# Sequence changes in a minibinder against a Prevotellaceae outer membrane protein

The target was an outer membrane protein beta-barrel domain-containing protein from Prevotellaceae.

Target sequence: MKKLLLTIACMFTGMGAFAQMEGIELGGRLNFSYDRPHLGIGVVGRYHINDHFRPEVTLNFYPKDGKIDPAWDLNANLHYIFDITDRFKLYPLGGIGVIGYDSHTWLGANLGGGLQFNISKNLHLTAETYYQFVDGDARGITNVGLVYVF

Starting binder sequence: MSLETRIKMKAITLKVGAVFIAKVLKILAEFIEKAENASPEEAKKLFAEAIEKIKKEFEKAKKTQEELYAKLLSD

Computed backbone of the complex, before any changes:
């Protein structure tokens, strides 16, 4: 009972910290890998450290597609946001990823960019494209999605 | 496969990818224009339509890449 209450309190403390900070964004994406063409879906979370720096975490799943086995990746990327207009932002991004494929895991480095369009105060369109460099090779990623801004 | 051939295949992938990205940007621009003043219900429909267009463009890019790979490897 006390262990459960402490666990719940720790979860709420973490959630409370996120809820107290404006610029928390959660959403979903459709992902297009195009070196080995593979369609996937994913979830995304973003947090504004300030008006310019925004860490982003994504978790993506790529179901079996014919002869292409299932895959997943988990990425941590950092954005530097350039305000183009009040509603349109561009951002270079870079980070790291872990890719799972064929019972193996790989570590990769990410480099690319993205755009954001504020459909409304709380709903933003996102599109990103980056190269993921993995152990002497690379794969291209393009995604599009929506995020809700708390 | 030779290094030269691998480099040429990467070049094909980059070129096809760039065209796909341009198509995605066009589709998203059309969505933004239509969704700016749309109701929540209409915006969801418009987004689903944009996603279907992007999926179709991805399939075209996939086919183009496969054709160019086949042509390269046949030489």
């Amino acid at each position: 009972m006390k262990k459960l209450l402490l666990t719940i309190a720790c979860m709420f403390t973490g959630m409370g910290a996120f809820a107290q900070m404006e610029g928390i964004e959660l959403g979903g994406r459709l992902n297009f890998s195009y070196d080995r063409p593979h369609l996937g879906i994913g979830v995304v979370g973003r947090y504004h450290i300030n008006d310019h720096f925004r860490p982003e975490v994504t978790l993506n799943f790529y179901p079996k597609d014919g002869k292409i086995d299932p895959a997943w990746d988990l990425n941590a990327n950092l954005h530097y946001i350039f305000d183009i207009t009040d509603r349109f932002k561009l951002y270079p991004l870079g980070g790291i990823g872990v890719i799972g494929y064929d019972s193996h895991t790989w570590l990769g480095a990410n480099l690319g960019g993205g755009l954001q369009f504020n459909i409304s105060k709380n709903l933003h369109l996102t599109a990103e494209t980056y190269y993921q460099f993995v152990d002497g090779d690379a794969r291209g990623i393009t995604n599009v999605g929506l995020v809700y801004v708390f | 496969m030779s290094l030269e051939t691998r480099i040429k295949m990467k070049a094909i992938t980059l070129k096809v990818g760039a065209v796909f990205i341009a198509k995605v940007l066009k589709i998203l621009a059309e969505f933004i224009e239509k969704a700016e003043n749309a109701s929540p219900e209409e915006a969801k429909k418009l987004f689903a339509e944009a996603i279907e267009k992007i999926k179709k463009e991805f399939e075209k890019a996939k086919k183009t890449q496969e054709e160019l790979y086949a042509k390269l490897l046949s030489d």

All structures and binding effects described here were computed, and none was measured.

Mutant 1. L25→K/F47→L was predicted to leave the binder about as potent as the starting design, which served as the first template (the best design so far). The changes put a charge in helix 1 and replaced an aromatic ring in helix 2 with a smaller hydrophobic group. Neither design could be placed reliably on the target, so the tie said little about what these positions could contribute to a formed interface.

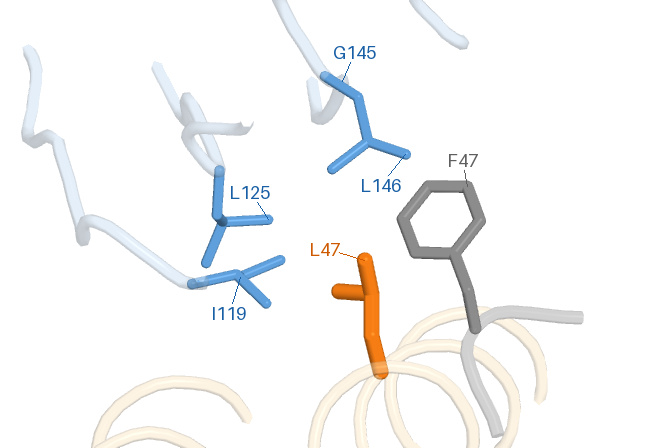
Binder change F47→L is shown with target I119, L125, G145 and L146, with the old side chain in gray, the new one in orange and target residues in blue. Each close-up shows one of several predicted models, with close polar atoms joined by dashes; the text counts only contacts that most of the models share.

Mutant 2. What K44→F/K62→R did to predicted binding was leave it roughly as it was. One helix 2 lysine became aromatic, while the other kept its positive charge as arginine. The binding mode remained uncertain, and neither change was kept.

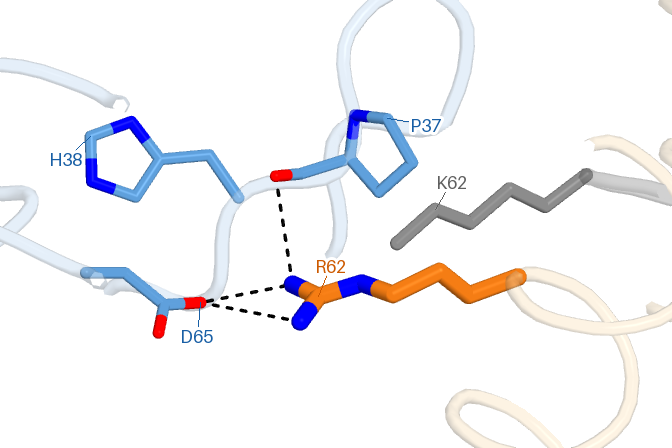
Binder change K62→R is shown with target P37, H38 and D65.

Mutant 3. Following S39→P/F58→L, the binder was expected to bind more weakly than the template. Proline restricts the backbone, here in the loop between the helices, and leucine offers less surface than phenylalanine. Either could have mattered, but there were no dependable contacts to judge by.

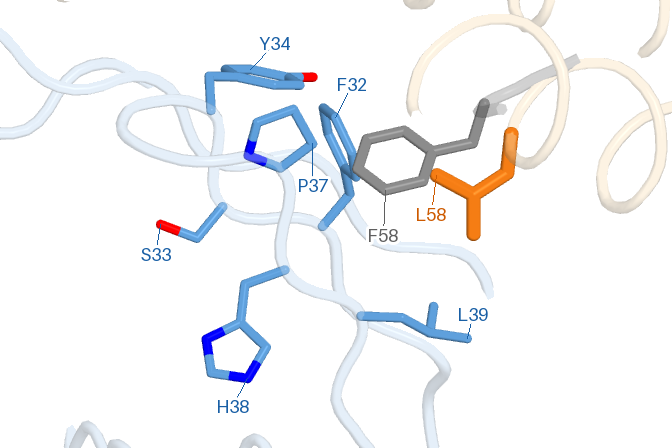
Binder change F58→L is shown with target F32, P37, H38 and L39.

Mutant 4. K10→Y/E36→K/A70→S rendered the binder less potent than the template in the calculations. Helix 1 lost a positive charge at one site and had a negative charge reversed at another, while helix 2 lost a helix-favoring alanine. Without a settled pose, the cause could not be traced.

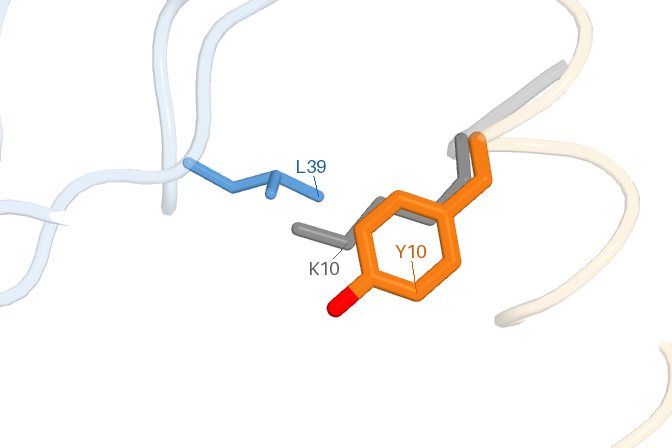
Binder change K10→Y is shown with target L39, with the old binder overlaid on the new pose.

Mutant 5. The computed effect of I32→K/E36→K/Q65→L was to weaken binding. The two new lysines sat about a turn apart on helix 1, one replacing a hydrophobic side chain, and helix 2 lost a polar amide. Repulsion between the lysines was a possible cost, though no reliable interface supported that reading.

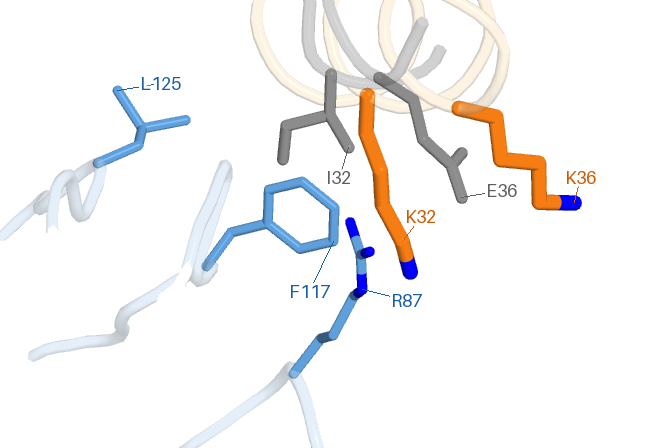
Binder changes I32→K/E36→K are shown with target R87, F117 and L125.

Mutant 6. After I21→Q/F58→T, the binder was predicted to hold the target more weakly. Each helix exchanged a hydrophobic side chain for a neutral polar one. That may have removed useful packing surface, but the binder's placement was too uncertain to tell.

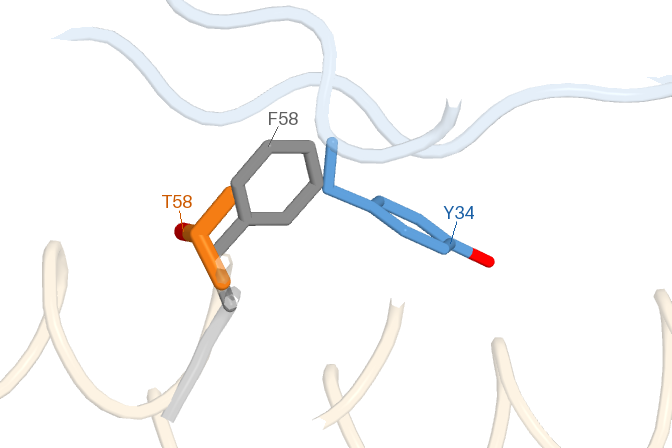
Binder change F58→T is shown with target Y34, with the old binder overlaid on the new pose.

Mutant 7. K10→D/I54→M lowered the binder's expected potency relative to the template. It reversed a charge in helix 1 and swapped a branched side chain in helix 2 for a flexible one. Aspartate is also a poorer helix former than lysine, although no trustworthy contacts explained the loss.

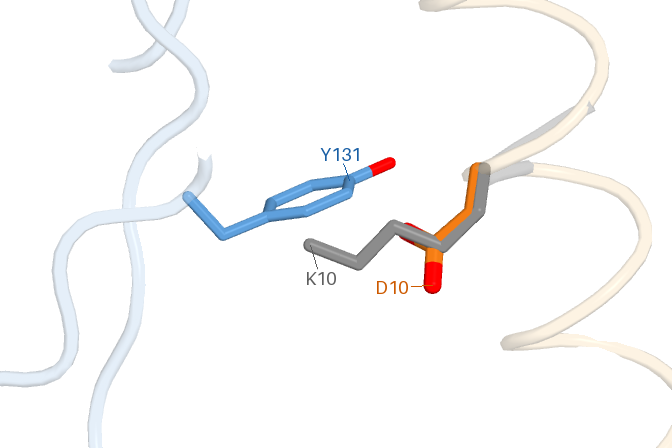
Binder change K10→D is shown with target Y131, with the old binder superimposed on the new pose.

Mutant 8. What K10→R/F20→M/E36→S did to modelled binding was weaken it. All three changes lay in helix 1, preserving a positive charge but removing an aromatic ring and an acid. With the pose unresolved, their effects could not be separated.

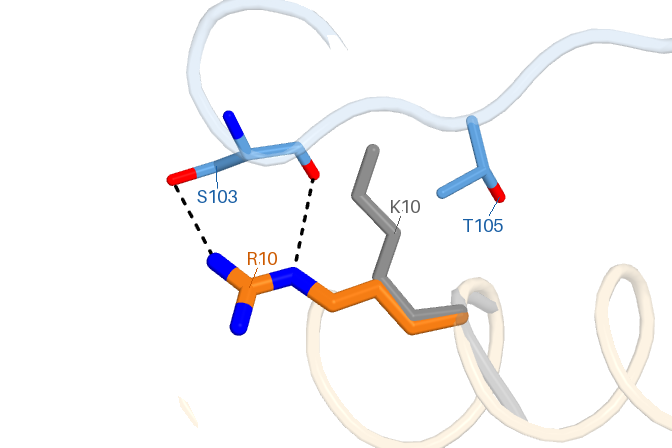
Binder change K10→R is shown with target S103 and T105, with the old binder superimposed on the new pose.

Mutant 9. Following A35→R/I54→V, predicted binding was weaker than the template's. A small helix 1 residue became long and charged, and a hydrophobic helix 2 residue was shortened by one carbon. Again the structure offered no firm explanation.

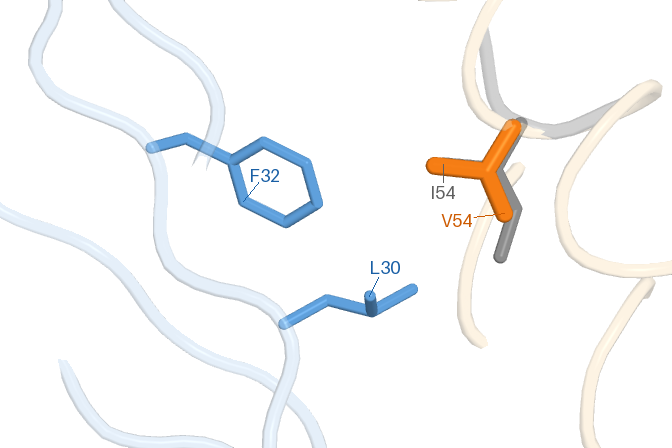
Binder change I54→V is shown with target L30 and F32, with the old binder overlaid on the new pose.

Mutant 10. F20→L/I54→V was predicted to render the binder less potent. Both side chains stayed hydrophobic but shrank, hinting that bulk mattered at one or both sites. No convincing pose backed that inference, and the starting design remained the template.

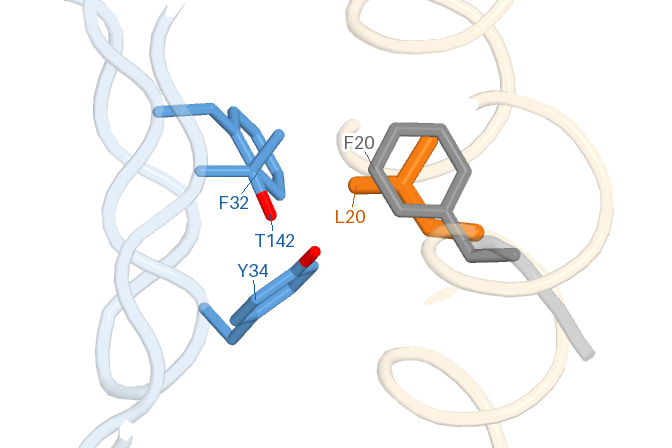
Binder change F20→L is shown with target F32, Y34 and T142.

Mutant 11. What I21→E/P40→E/K55→E did to predicted binding was strengthen it greatly. The binder now took a well-defined position on the target. Its E21, in helix 1, hydrogen-bonded to target strand residues T129 and T142. In helix 2, binder E40 rested against target S120, and binder E55 against target L30. Threonine hydroxyls can donate hydrogen bonds to a carboxylate, so E21 may have fixed the helix's position on a largely hydrophobic surface in a way isoleucine could not. No single change could be credited, however, and all three went into the new template.

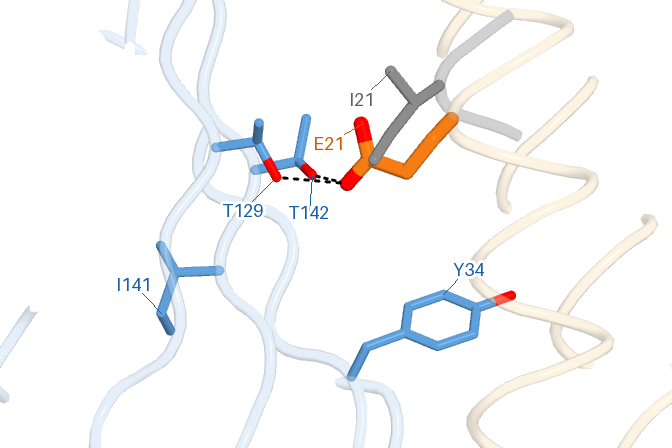
Binder change I21→E is shown with target Y34, T129, I141 and T142.

Mutant 12. Following F20→W/A35→W/E55→Y, the binder was expected to bind far more weakly than the new template. Binder W20 met target F32, Y34 and T142, as phenylalanine had. Binder position 35 shifted from target F117 to I119, and position 55 from target L30 to M1 and L39. Elsewhere, binder F58 lost target L39, and binder E36 traded a backbone hydrogen bond to target R87 for a salt bridge with it. Three larger side chains may have disturbed the fit of the helices, a cost that the new salt bridge evidently did not offset.

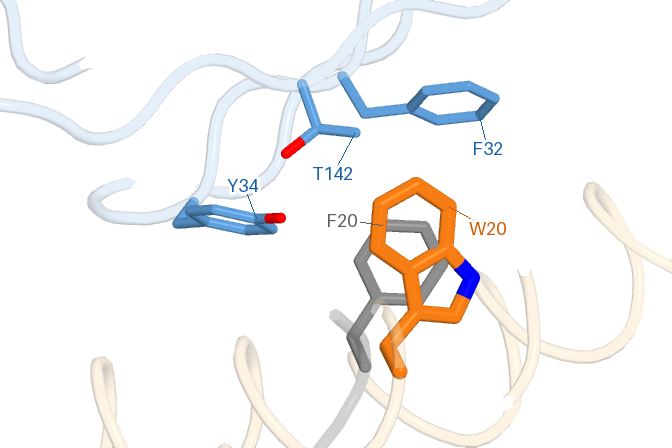
Binder change F20→W is shown with target F32, Y34 and T142.

Mutant 13. K10→T/E21→I/I32→L made the binder far less potent in the calculations. In the template, binder K10 formed salt bridges with target D35 and D137 and a hydrogen bond to the backbone of target A138. Binder E21 bonded to the two target threonines, and binder I32 lay against target F88 and F117. The mutant no longer had a definite pose. Threonine lacks lysine's charge and reach, and isoleucine's side chain cannot hydrogen-bond, so the loss of polar anchors was a plausible cause. Binder E40 and E55, both still present, did not suffice to hold this mutant in place.

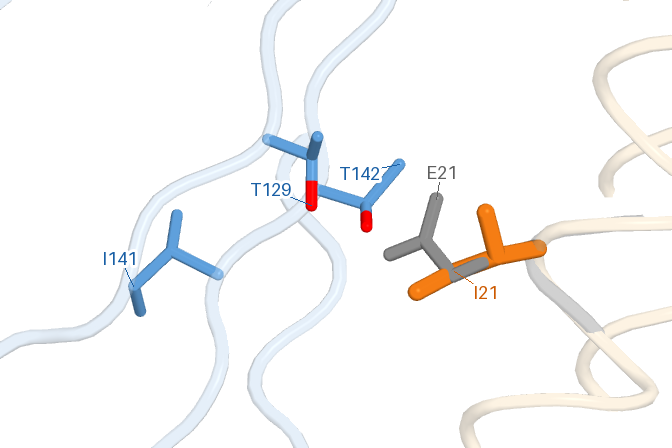
Binder change E21→I is shown with target T129, I141 and T142, with the mutant overlaid on the template's pose.

Mutant 14. The predicted effect of F20→Y/E55→V/K62→Q was to weaken binding. Binder Y20 only grazed target F32 and T142, where phenylalanine had packed against both and against Y34. Binder V55 met target M1 and F32 instead of L30. Binder Q62 stayed against target P37 and hydrogen-bonded to its backbone, but offered target D65 only a hydrogen bond in place of a salt bridge. Binder K10 also lost its bond to target A138, and binder L14 its contact with target Y131. Looser seating of helix 1 and the missing charge pair could each have contributed.

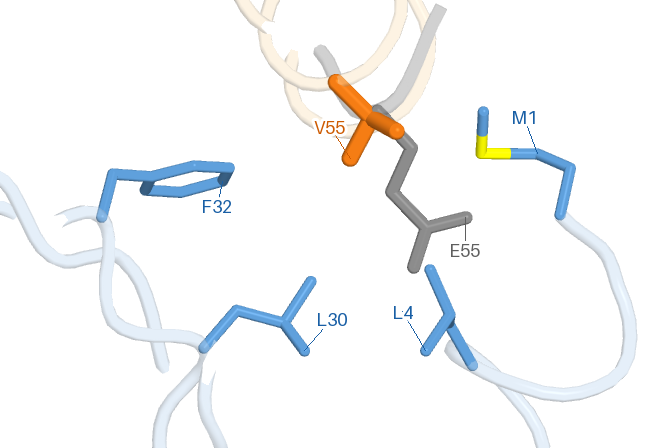
Binder change E55→V is shown with target M1, L4, L30 and F32.

Mutant 15. After F58→L/K62→P/S74→D, modelled binding was far weaker, and the binder could no longer be placed with confidence. In the template, binder F58 had nestled among target F32, P37, H38 and L39, while binder K62 touched target P37 and paired with D65. Binder S74 had no consistent partner. Leucine probably filled the phenylalanine site less well, and proline both removed a charge and risked kinking helix 2. The template stayed unchanged.

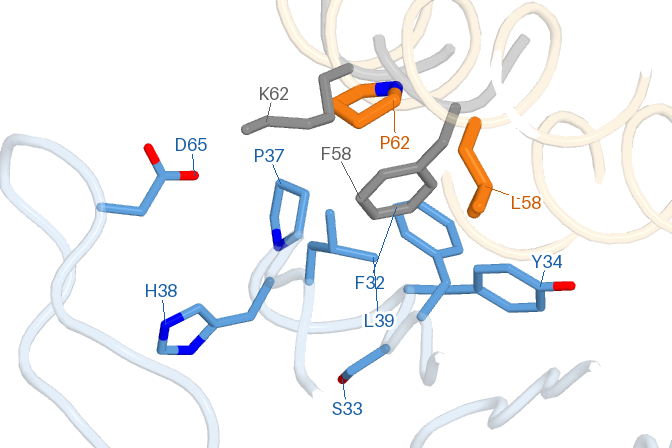
Binder changes F58→L/K62→P are shown with target F32, P37, H38, L39 and D65.

Mutant 16. K10→E/V16→I/E21→F was predicted to render the binder far less potent. Binder E10 put a negative charge beside target D137, formerly a salt-bridge partner of the lysine. Binder F21 still reached target T129 and T142, but its ring could not replace glutamate's hydrogen bonds. Binder position 16 made no lasting contact in either form, so charge repulsion and unsatisfied target hydroxyls seemed the likelier causes.

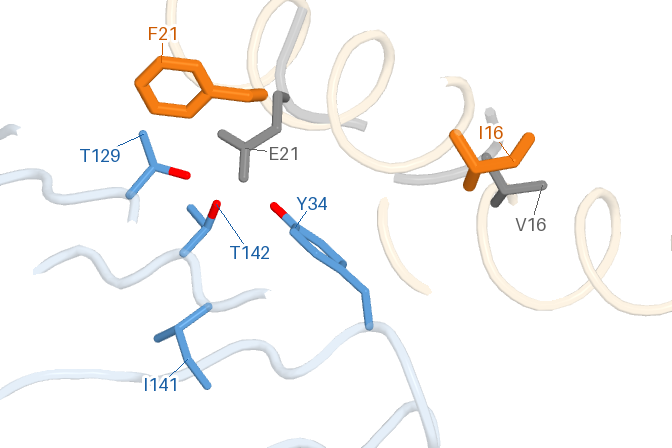
Binder changes V16→I/E21→F are shown with target Y34, T129, I141 and T142.

Mutant 17. What I51→L/E55→L did to computed binding was strengthen it. The sites lay a turn apart on helix 2. Binder L51 kept isoleucine's contact with target V144 and also reached L30. Binder L55 packed against target L30, F32 and L39, whereas glutamate had met only L30. Farther away, binder E36 gained a contact with target F117. Replacing a carboxylate with leucine probably suited the nonpolar patch, although neither change was tested alone. Both were carried into the new template.

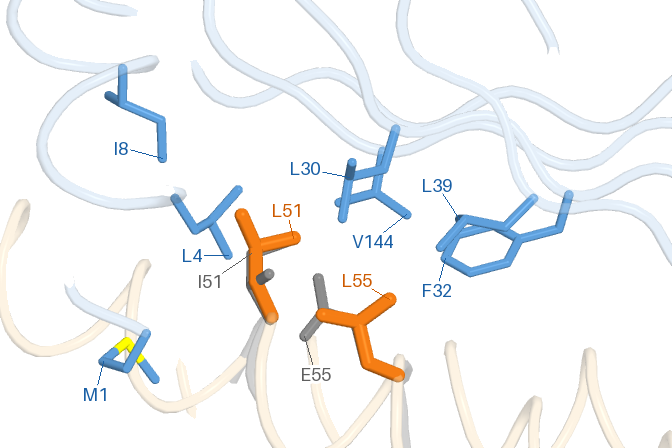
Binder changes I51→L/E55→L are shown with target L30, F32, L39 and V144.

Mutant 18. Following E36→K/Q65→F, the binder was expected to bind about as strongly as before. Binder K36 retained the backbone hydrogen bond to target R87 and the packing against target F117, neither of which required an acidic side chain. Binder F65 kept glutamine's contact with target P37 and added Y34. That extra contact brought no clear net benefit, and the changes were not kept.

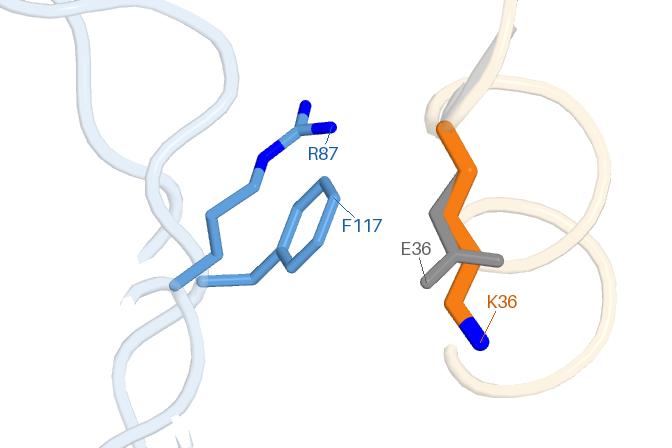
Binder change E36→K is shown with target R87 and F117.

The best design overall was mutant 17, which differed from the start by I21→E/P40→E/I51→L/K55→L and was predicted to bind far more strongly.

Final binder sequence: MSLETRIKMKAITLKVGAVFEAKVLKILAEFIEKAENASEEEAKKLFAEALEKILKEFEKAKKTQEELYAKLLSD

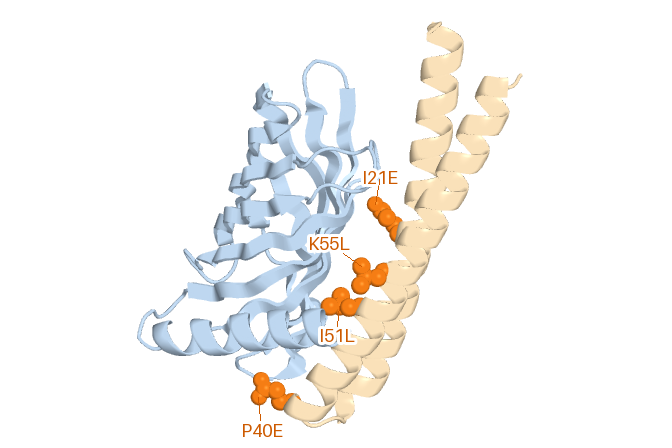
The final complex is shown with the target in pale blue, the binder in pale orange and the side chains that differ from the start as orange spheres.

Against this target, the predictions favored a broad hydrophobic face laid across the strands. On helix 1, binder F20 met target F32, Y34 and T142, while binder L28, F31 and I32 together covered target F117, I119, L125 and V144. On helix 2, binder F47 lay against target L125 and V144 through L146. Aliphatic side chains at binder 51, 54 and 55, with phenylalanine at 58, covered the patch around target L30, F32, L39 and V144.

The predictions also favored a few well-matched polar groups. In the final model, glutamate at binder 21 hydrogen-bonded to target Y34 and T129, and lysines at binder 10 and 62 paired with target D137 and D65, respectively. Binder positions 36 and 65 appeared more tolerant.

Because changes always came in groups, the advice for any one position remained an inference. With that caution, the predictions favored avoiding an acid at binder 10, a hydrophobic residue at 21, replacement of the phenylalanines at 20 and 58, proline at 62, and several larger aromatic side chains added to the interface at once.